User: The target is the bacterial large ribosomal subunit protein uL23.

Target sequence: MQLHDVLIRPVITEKSTKLMEENKYTFRVPLTANKVQIRQAVEKIFNVKVEKVATIRVLGKTKRMGRTQGKRSDYKKAIVTLKAGESITLFEGV

Starting binder: DEEEEEEEEEKKIIIREMKQAIRAMQEILKEEKEKKLDRKELRKYAKKMKRLLRKLRKKPNFRKLIEDDKILKYYITFRFFLDLFEYLLKKSQ

This is the structural model for those sequences.
């Protein structure tokens, strides 16, 4: 899995914005991405050291269409904790 | 190779454009923190940034471009600020 396939986009919510004060950054990642791949991607792209990675699988909502069901794809969130003293400077000013 | 030189020059231009867009968004967020932000201006910049994103993603070599670590870094950072702008617009309704 290539680096550009690992970090799909940042996740911006009230909770994730609050986590940034604790040096934690939230990303949407593919369901197939593991913690090692996520750590490597963040470290290489932002040139930082990662302390830990937590992943959360988010279930897609079911949508009914006539006699059949359509379901949005599940996705995975990754909460990445940087080592003390590290920060993603491009994100500062948030 | 002339094609490789054109590709490197294209990357430099894209990085410069993304840096300028990110810097502009950072400045607007500073004004928002100081409660000087006009909602109309925030919407205007979000629309402009969406157009830049669409232009970049429509490039036939987009997938190859984001294999470059530097372009990927600025692309994700650009996505971060655009998503933050959209969040702020939604929150204040």
């Amino acid at each position: 899995m290539q680096l550009h396939d690992v970090l799909i986009r940042p996740v911006i919510t009230e909770k994730s914005t609050k986590l940034m004060e604790e040096n934690k950054y939230t990303f949407r990642v593919p369901l197939t991405a593991n913690k090692v791949q996520i750590r490597q991607a963040v470290e290489k792209i932002f040139n930082v050291k990662v302390e830990k990675v937590a992943t959360i699988r988010v279930l897609g909502k079911t949508k009914r269409m006539g006699r059949t069901q359509g379901k949005r794809s599940d996705y995975k969130k990754a909460i990445v904790t940087l080592k003390a003293g590290e920060s993603i400077t491009l994100f500062e000013g948030v | 190779d002339e094609e490789e030189e054109e590709e490197e020059e294209e990357k430099k231009i894209i990085i410069r454009e993304m840096k300028q867009a990110i810097r502009a968004m950072q400045e607007i967020l500073k004004e928002e923190k100081e409660k000087k932000l006009d909602r109309k201006e925030l919407r205007k910049y979000a629309k402009k940034m969406k157009r830049l994103l669409r232009k970049l993603r429509k490039k036939p070599n987009f997938r190859k471009l984001i294999e470059d670590d530097k372009i990927l870094k600025y692309y994700i950072t650009f996505r971060f600020f655009l998503d933050l702008f959209e969040y702020l617009l939604k929150k204040s309704q």

All structures and outcomes here are computed predictions, not laboratory measurements. What comes of mutating the binder's glutamine 26 to phenylalanine and lysine 73 to methionine?

Reply: This candidate ranks far lower than the start, which remains the reference. Originally, Gln26 hydrogen-bonds to the backbone of target Leu90, while Lys73 lies against target Ile45 and Leu90. The mutant cannot be placed reliably, so neither mutation can be singled out.

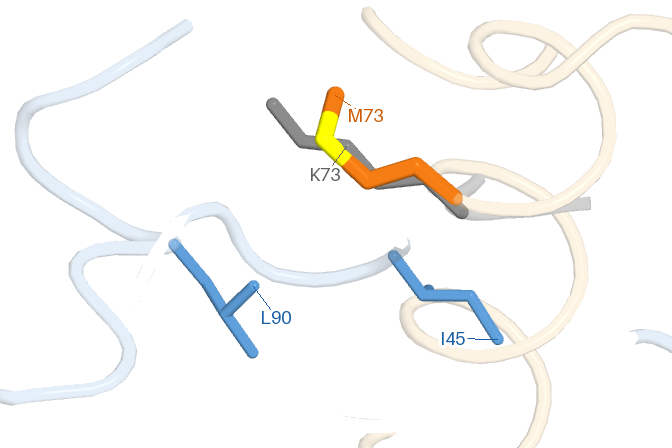
Lysine 73 to methionine, with the old side chain gray, the new one orange, and target Ile45 and Leu90 blue. The close-ups each come from a single predicted structure, whose polar contacts are dashed; the description keeps to bonds found in a majority of the models.

User: What about threonine 77 to tyrosine with tyrosine 87 to tryptophan?

Reply: The pair scores below the reference. Thr77 touches target Leu90 and Phe91, and Tyr87 covers target Ile12, Thr13 and Glu14. Both replacements are bulkier and might crowd the interface, but their placement is uncertain.

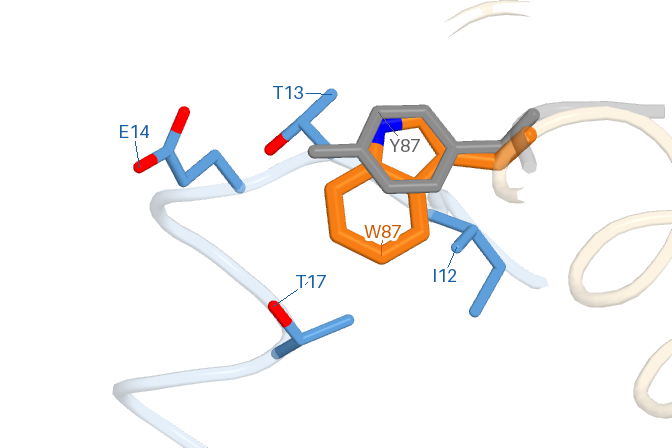
Tyrosine 87 to tryptophan, beside target Ile12, Thr13, Glu14 and Thr17.

User: And phenylalanine 81 to methionine with tyrosine 87 to phenylalanine?

Reply: That is predicted to be damaging. Both positions keep their partners, but binder Gln26 and Lys33 lose hydrogen bonds to the target's backbone at Leu90 and Val94. Those losses may outweigh gains elsewhere, including a bond from binder Arg79 to the backbone of target Ile8.

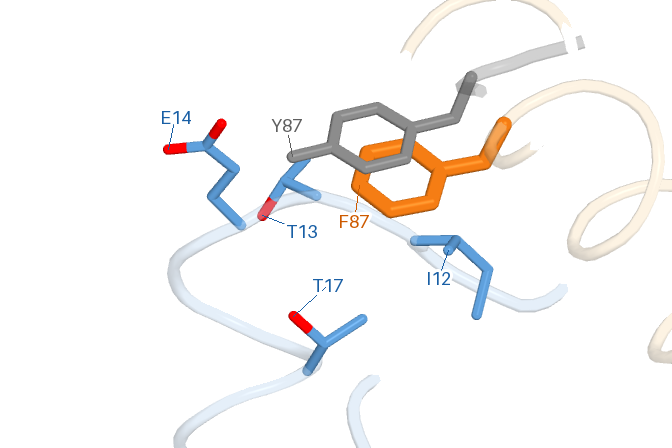
Tyrosine 87 to phenylalanine, beside target Ile12, Thr13, Glu14 and Thr17.

User: How does tyrosine 87 to leucine fare?

Reply: It ranks higher and becomes the reference. Leu87 gives up target Ile12 but keeps Thr13 and Glu14. Meanwhile, binder Arg79 settles against target Arg9 and Pro10, and binder Asp69 against target Ile45. The smaller side chain may let the binder's fourth helix, which carries these positions, seat better.

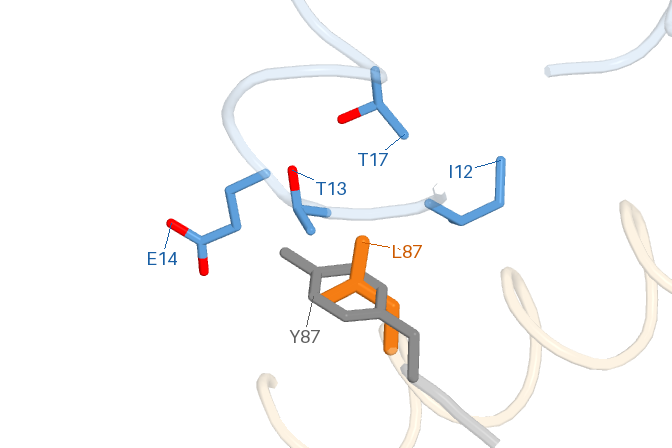
Tyrosine 87 to leucine, beside target Ile12, Thr13, Glu14 and Thr17.

User: What about arginine 79 to tryptophan and phenylalanine 81 to tryptophan?

Reply: Together they are predicted to be advantageous, and both enter the reference. Trp79 still lies on target Arg9 and Pro10, without putting a positive charge beside that arginine. Where Phe81 touched target Leu90 and Phe91, Trp81 spans Phe91 through Val94 and hydrogen-bonds to the Leu90 backbone, something a phenylalanine ring cannot do. Reduced repulsion, broader coverage or both could explain the gain.

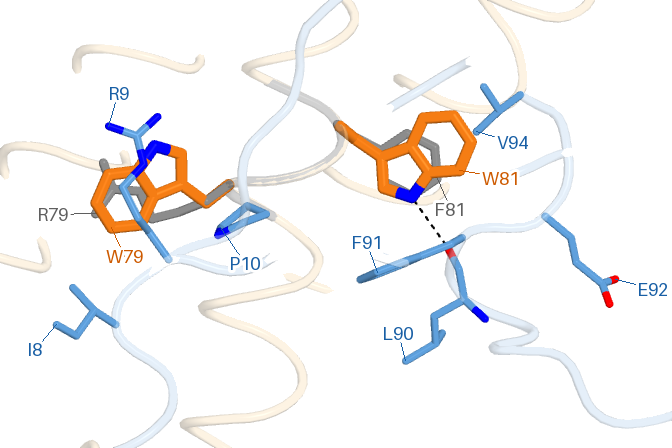
Arginine 79 and phenylalanine 81 to tryptophan, with target Arg9, Pro10, Leu90 and Phe91.

User: And glutamine 26 to alanine with leucine 72 to alanine?

Reply: This candidate scores far below the reference. Alanine can neither make Gln26's hydrogen bond to the target's Leu90 backbone nor match Leu72's reach across target Leu3, His4 and Ile45. Either loss may matter, though no dependable arrangement of the complex emerges.

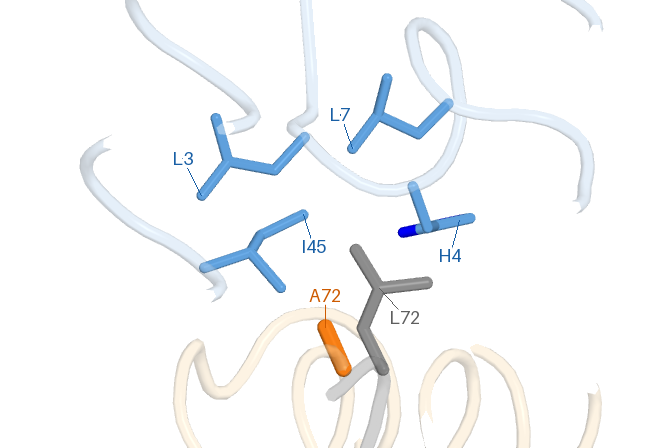
Leucine 72 to alanine, among target Leu3, His4, Leu7 and Ile45.

User: What happens with tryptophan 81 to tyrosine and aspartate 83 to threonine?

Reply: They are predicted to be severely damaging. In the reference, Trp81 lies along the target's C-terminal end, and Asp83 forms a salt bridge with target Arg9 while touching Ile12. Removing the indole and the negative charge plausibly disrupts both sites, but the mutant's position is unresolved.

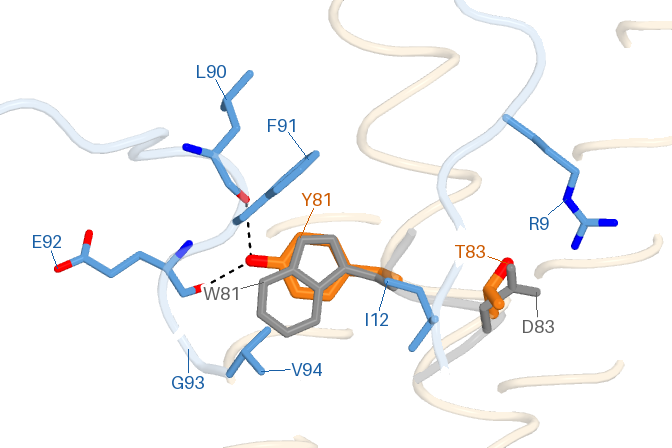
Tryptophan 81 to tyrosine and aspartate 83 to threonine, with target Arg9, Ile12 and Leu90 through Val94.

User: How about leucine 29 to isoleucine and isoleucine 76 to leucine?

Reply: The candidate scores above the reference and replaces it. Binder position 29, in the first helix, has no consistent target contact before or after. Leu76 keeps target Phe46 and trades Pro10 for Leu7, while binder Gln26 loses its hydrogen bond. Leucine's branching may suit this hydrophobic patch better, although an indirect effect of Ile29 is possible.

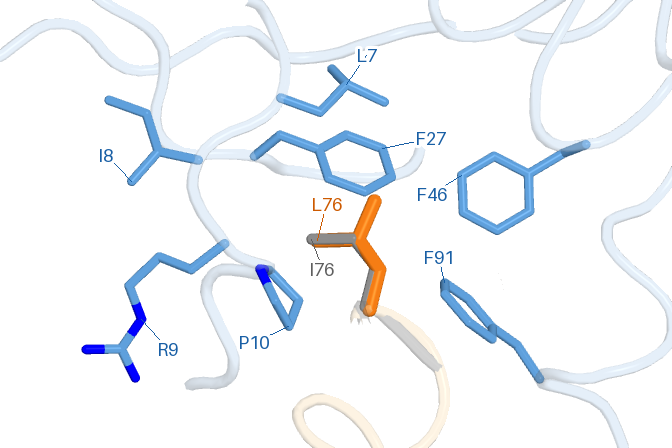
Isoleucine 76 to leucine, near target Leu7, Pro10 and Phe46.

User: What about glutamine 26 to alanine with glutamate 67 to aspartate?

Reply: It ranks far lower. Binder position 26 only grazes the target either way. In the third helix, Glu67 rests on target His4, whereas the shorter Asp67 merely brushes target Gln2. Binder Phe80 and Trp81 also lose target Val94, suggesting a disturbance beyond the mutated sites.

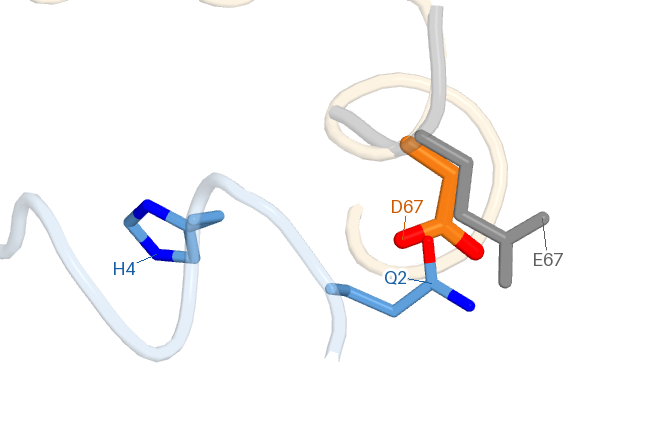
Glutamate 67 to aspartate, near target Gln2 and His4.

User: And glutamate 67 to aspartate with phenylalanine 80 to methionine?

Reply: This combination scores below the reference. Asp67 only skims target His4 and Gln2. Met80 retains target Pro10, Ile12, Met20 and Phe91 but loses Val94. A flexible chain may fill that hydrophobic site less well than a ring, though either mutation could be responsible.

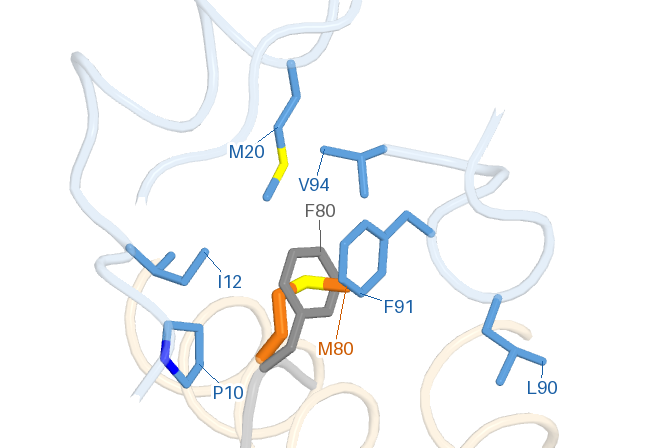
Phenylalanine 80 to methionine, among target Pro10, Ile12, Met20, Phe91 and Val94.

User: What if glutamate 67 to aspartate accompanies leucine 72 to alanine?

Reply: The predicted damage is large. Ala72 still touches target His4 and Ile45, and Asp67 exchanges packing against target His4 for a backbone hydrogen bond. The contacts do not readily explain the drop, although alanine presumably buries less surface.

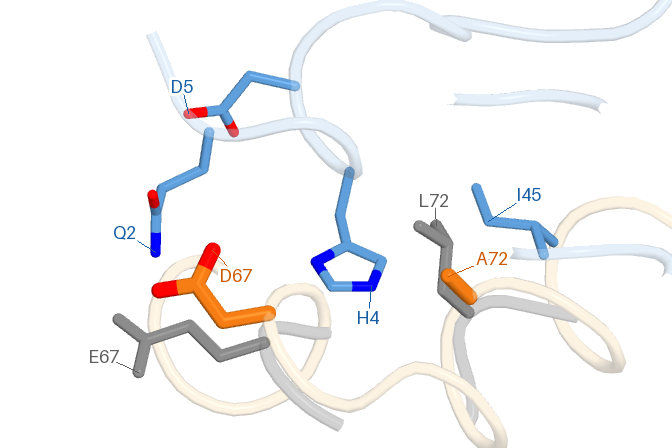
Leucine 72 to alanine and glutamate 67 to aspartate, with target His4 and Ile45.

User: How do leucine 84 to isoleucine and leucine 87 to phenylalanine fare?

Reply: They are predicted to be tolerated, ranking about level with the reference, which stays unchanged. Ile84 keeps target Ile12 and Val94, Phe87 adds target Ile12 and Thr17, and binder Lys91 switches from packing against target Glu14 to a salt bridge. The added contacts bring no evident net advantage.

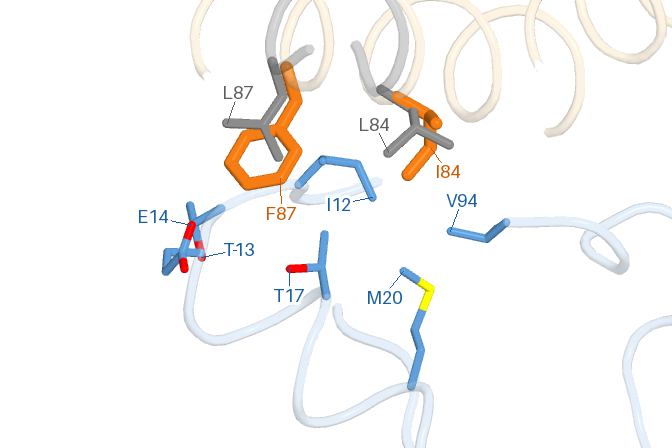
Leucine 84 to isoleucine and leucine 87 to phenylalanine, with target Ile12, Glu14, Thr17 and Val94.

User: What about lysine 35 to glycine with glutamate 67 to aspartate?

Reply: That candidate ranks lower. Binder position 35 sits in a loop without lasting target contact in either form, and Asp67 shifts from target His4 to Gln2. The shorter acid may be the cost, or glycine may loosen the loop.

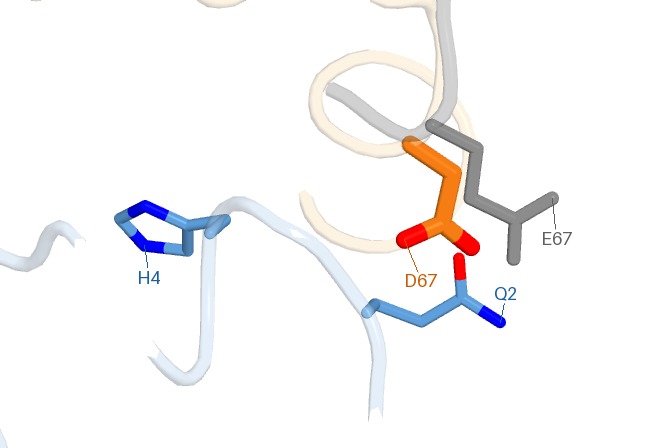
Glutamate 67 to aspartate, beside target Gln2 and His4.

User: And isoleucine 66 to leucine with aspartate 83 to glycine?

Reply: These are predicted to be damaging. Leu66 makes fuller contact with target His4, but Gly83 forfeits the salt bridge to target Arg9 and scarcely reaches Ile12. The missing charge and glycine's poor helix propensity are both plausible causes.

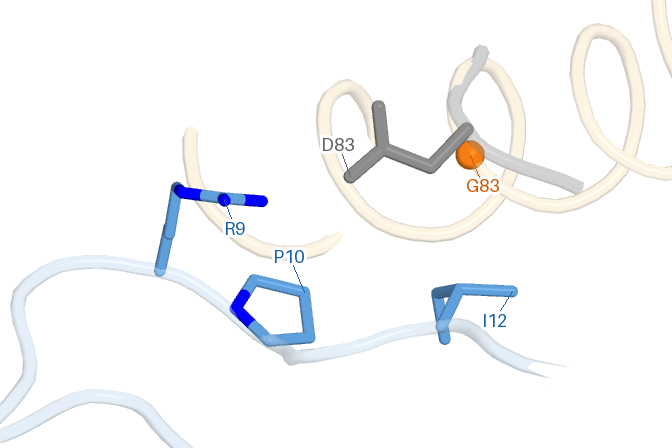
Aspartate 83 to glycine, near target Arg9, Pro10 and Ile12.

User: What comes of tryptophan 79 to aspartate and phenylalanine 80 to methionine?

Reply: The result scores far below the reference. Asp79 gains a salt bridge with target Arg9 but gives up tryptophan's packing across Arg9 and Pro10. Binder Met80 loses target Met20. A complementary charge apparently cannot make up for removing both aromatic side chains.

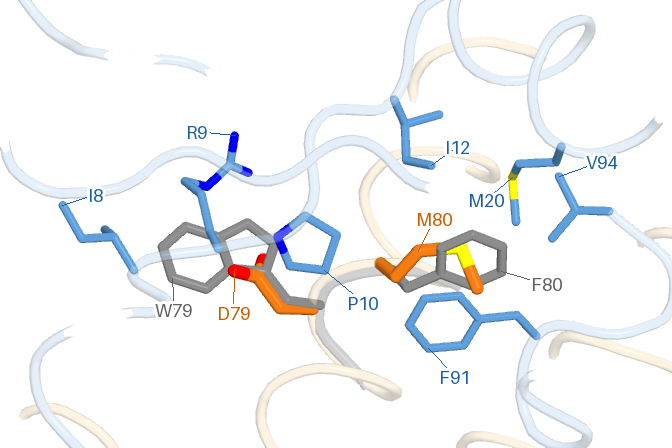
Tryptophan 79 to aspartate and phenylalanine 80 to methionine, with target Arg9, Pro10 and Met20.

User: How about phenylalanine 80 to methionine with tryptophan 81 to leucine?

Reply: This ranks far lower. Met80 keeps target Pro10 but otherwise moves to Phe27, Phe46, Ile88 and Leu90. Leu81 touches only target Leu90, losing the hydrogen bond and the stretch from Phe91 to Val94. The neighboring rings may be what holds the target's tail in place.

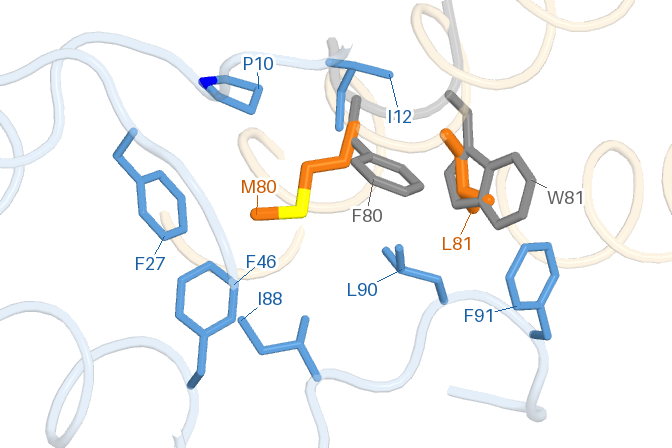
Phenylalanine 80 to methionine and tryptophan 81 to leucine, with target Pro10, Phe27, Phe46 and Leu90.

User: And aspartate 83 to phenylalanine with leucine 87 to asparagine?

Reply: The pair is predicted to be highly damaging. Phe83 cannot form the salt bridge to target Arg9, and Asn87 puts a polar amide where leucine met target Thr13 and Glu14. These explanations are tentative, since the binder's placement is unreliable.

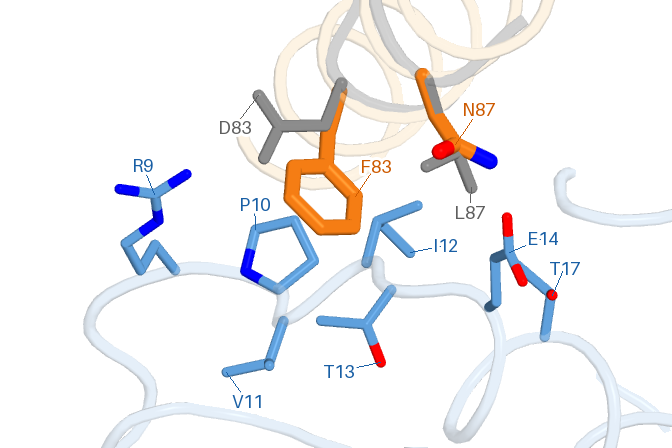
Aspartate 83 to phenylalanine and leucine 87 to asparagine, overlaid on the reference pose near target Arg9, Ile12, Thr13 and Glu14.

User: What does tyrosine 74 to aspartate do?

Reply: It scores far below the reference. Tyr74 leans on target Leu90, whereas Asp74 finds no consistent partner. This mutation alone accounts for the drop, probably because a short, charged side chain is a poor cover for leucine.

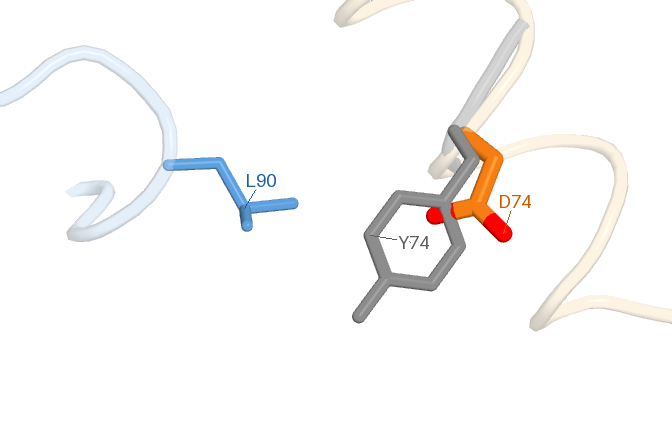
Tyrosine 74 to aspartate, beside target Leu90.

User: Which design ranks highest overall, and what does this target want from a binder?

Reply: The best ranks far higher than the start and has a confidently predicted interface. It carries leucine 29 to isoleucine, isoleucine 76 to leucine, arginine 79 to tryptophan, phenylalanine 81 to tryptophan and tyrosine 87 to leucine.

Final binder: DEEEEEEEEEKKIIIREMKQAIRAMQEIIKEEKEKKLDRKELRKYAKKMKRLLRKLRKKPNFRKLIEDDKILKYYLTFWFWLDLFELLLKKSQ

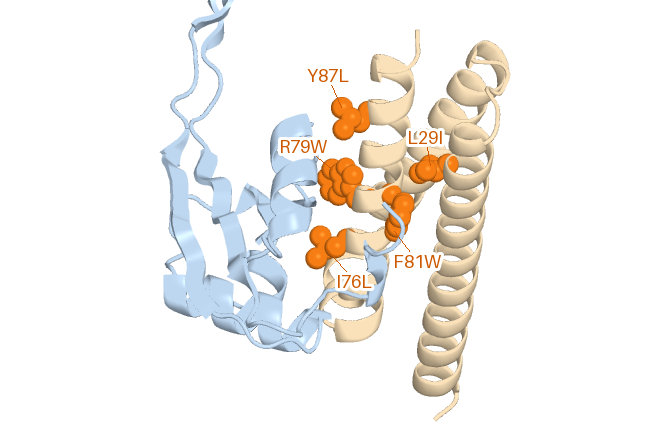
The final complex, with the target pale blue, the binder pale orange and side chains that differ from the start as orange spheres.

The predictions favor a largely hydrophobic face on the binder's fourth helix. Leucines at 72 and 76 meet target His4, Leu7, Ile45 and Phe46, and leucine at 87 outranks tyrosine. Aromatics cover the center: Tyr74 on target Leu90, Trp79 on target Arg9 and Pro10, Phe80 among target Pro10, Ile12, Met20 and Phe91, and Trp81 along the target's tail.

Around that face, they favor keeping Asp83 paired with target Arg9 and Glu67 long enough to rest on target His4. Binder Arg63 and Asp69 also form salt bridges, to target Asp5 and Lys44, though neither is varied.

They disfavor aspartate at binder position 74, along with combinations that shorten Glu67 or Leu72, remove the charge at 83, or strip the rings from 79 through 81. Most of these preferences come from paired mutations, so individual contributions remain uncertain.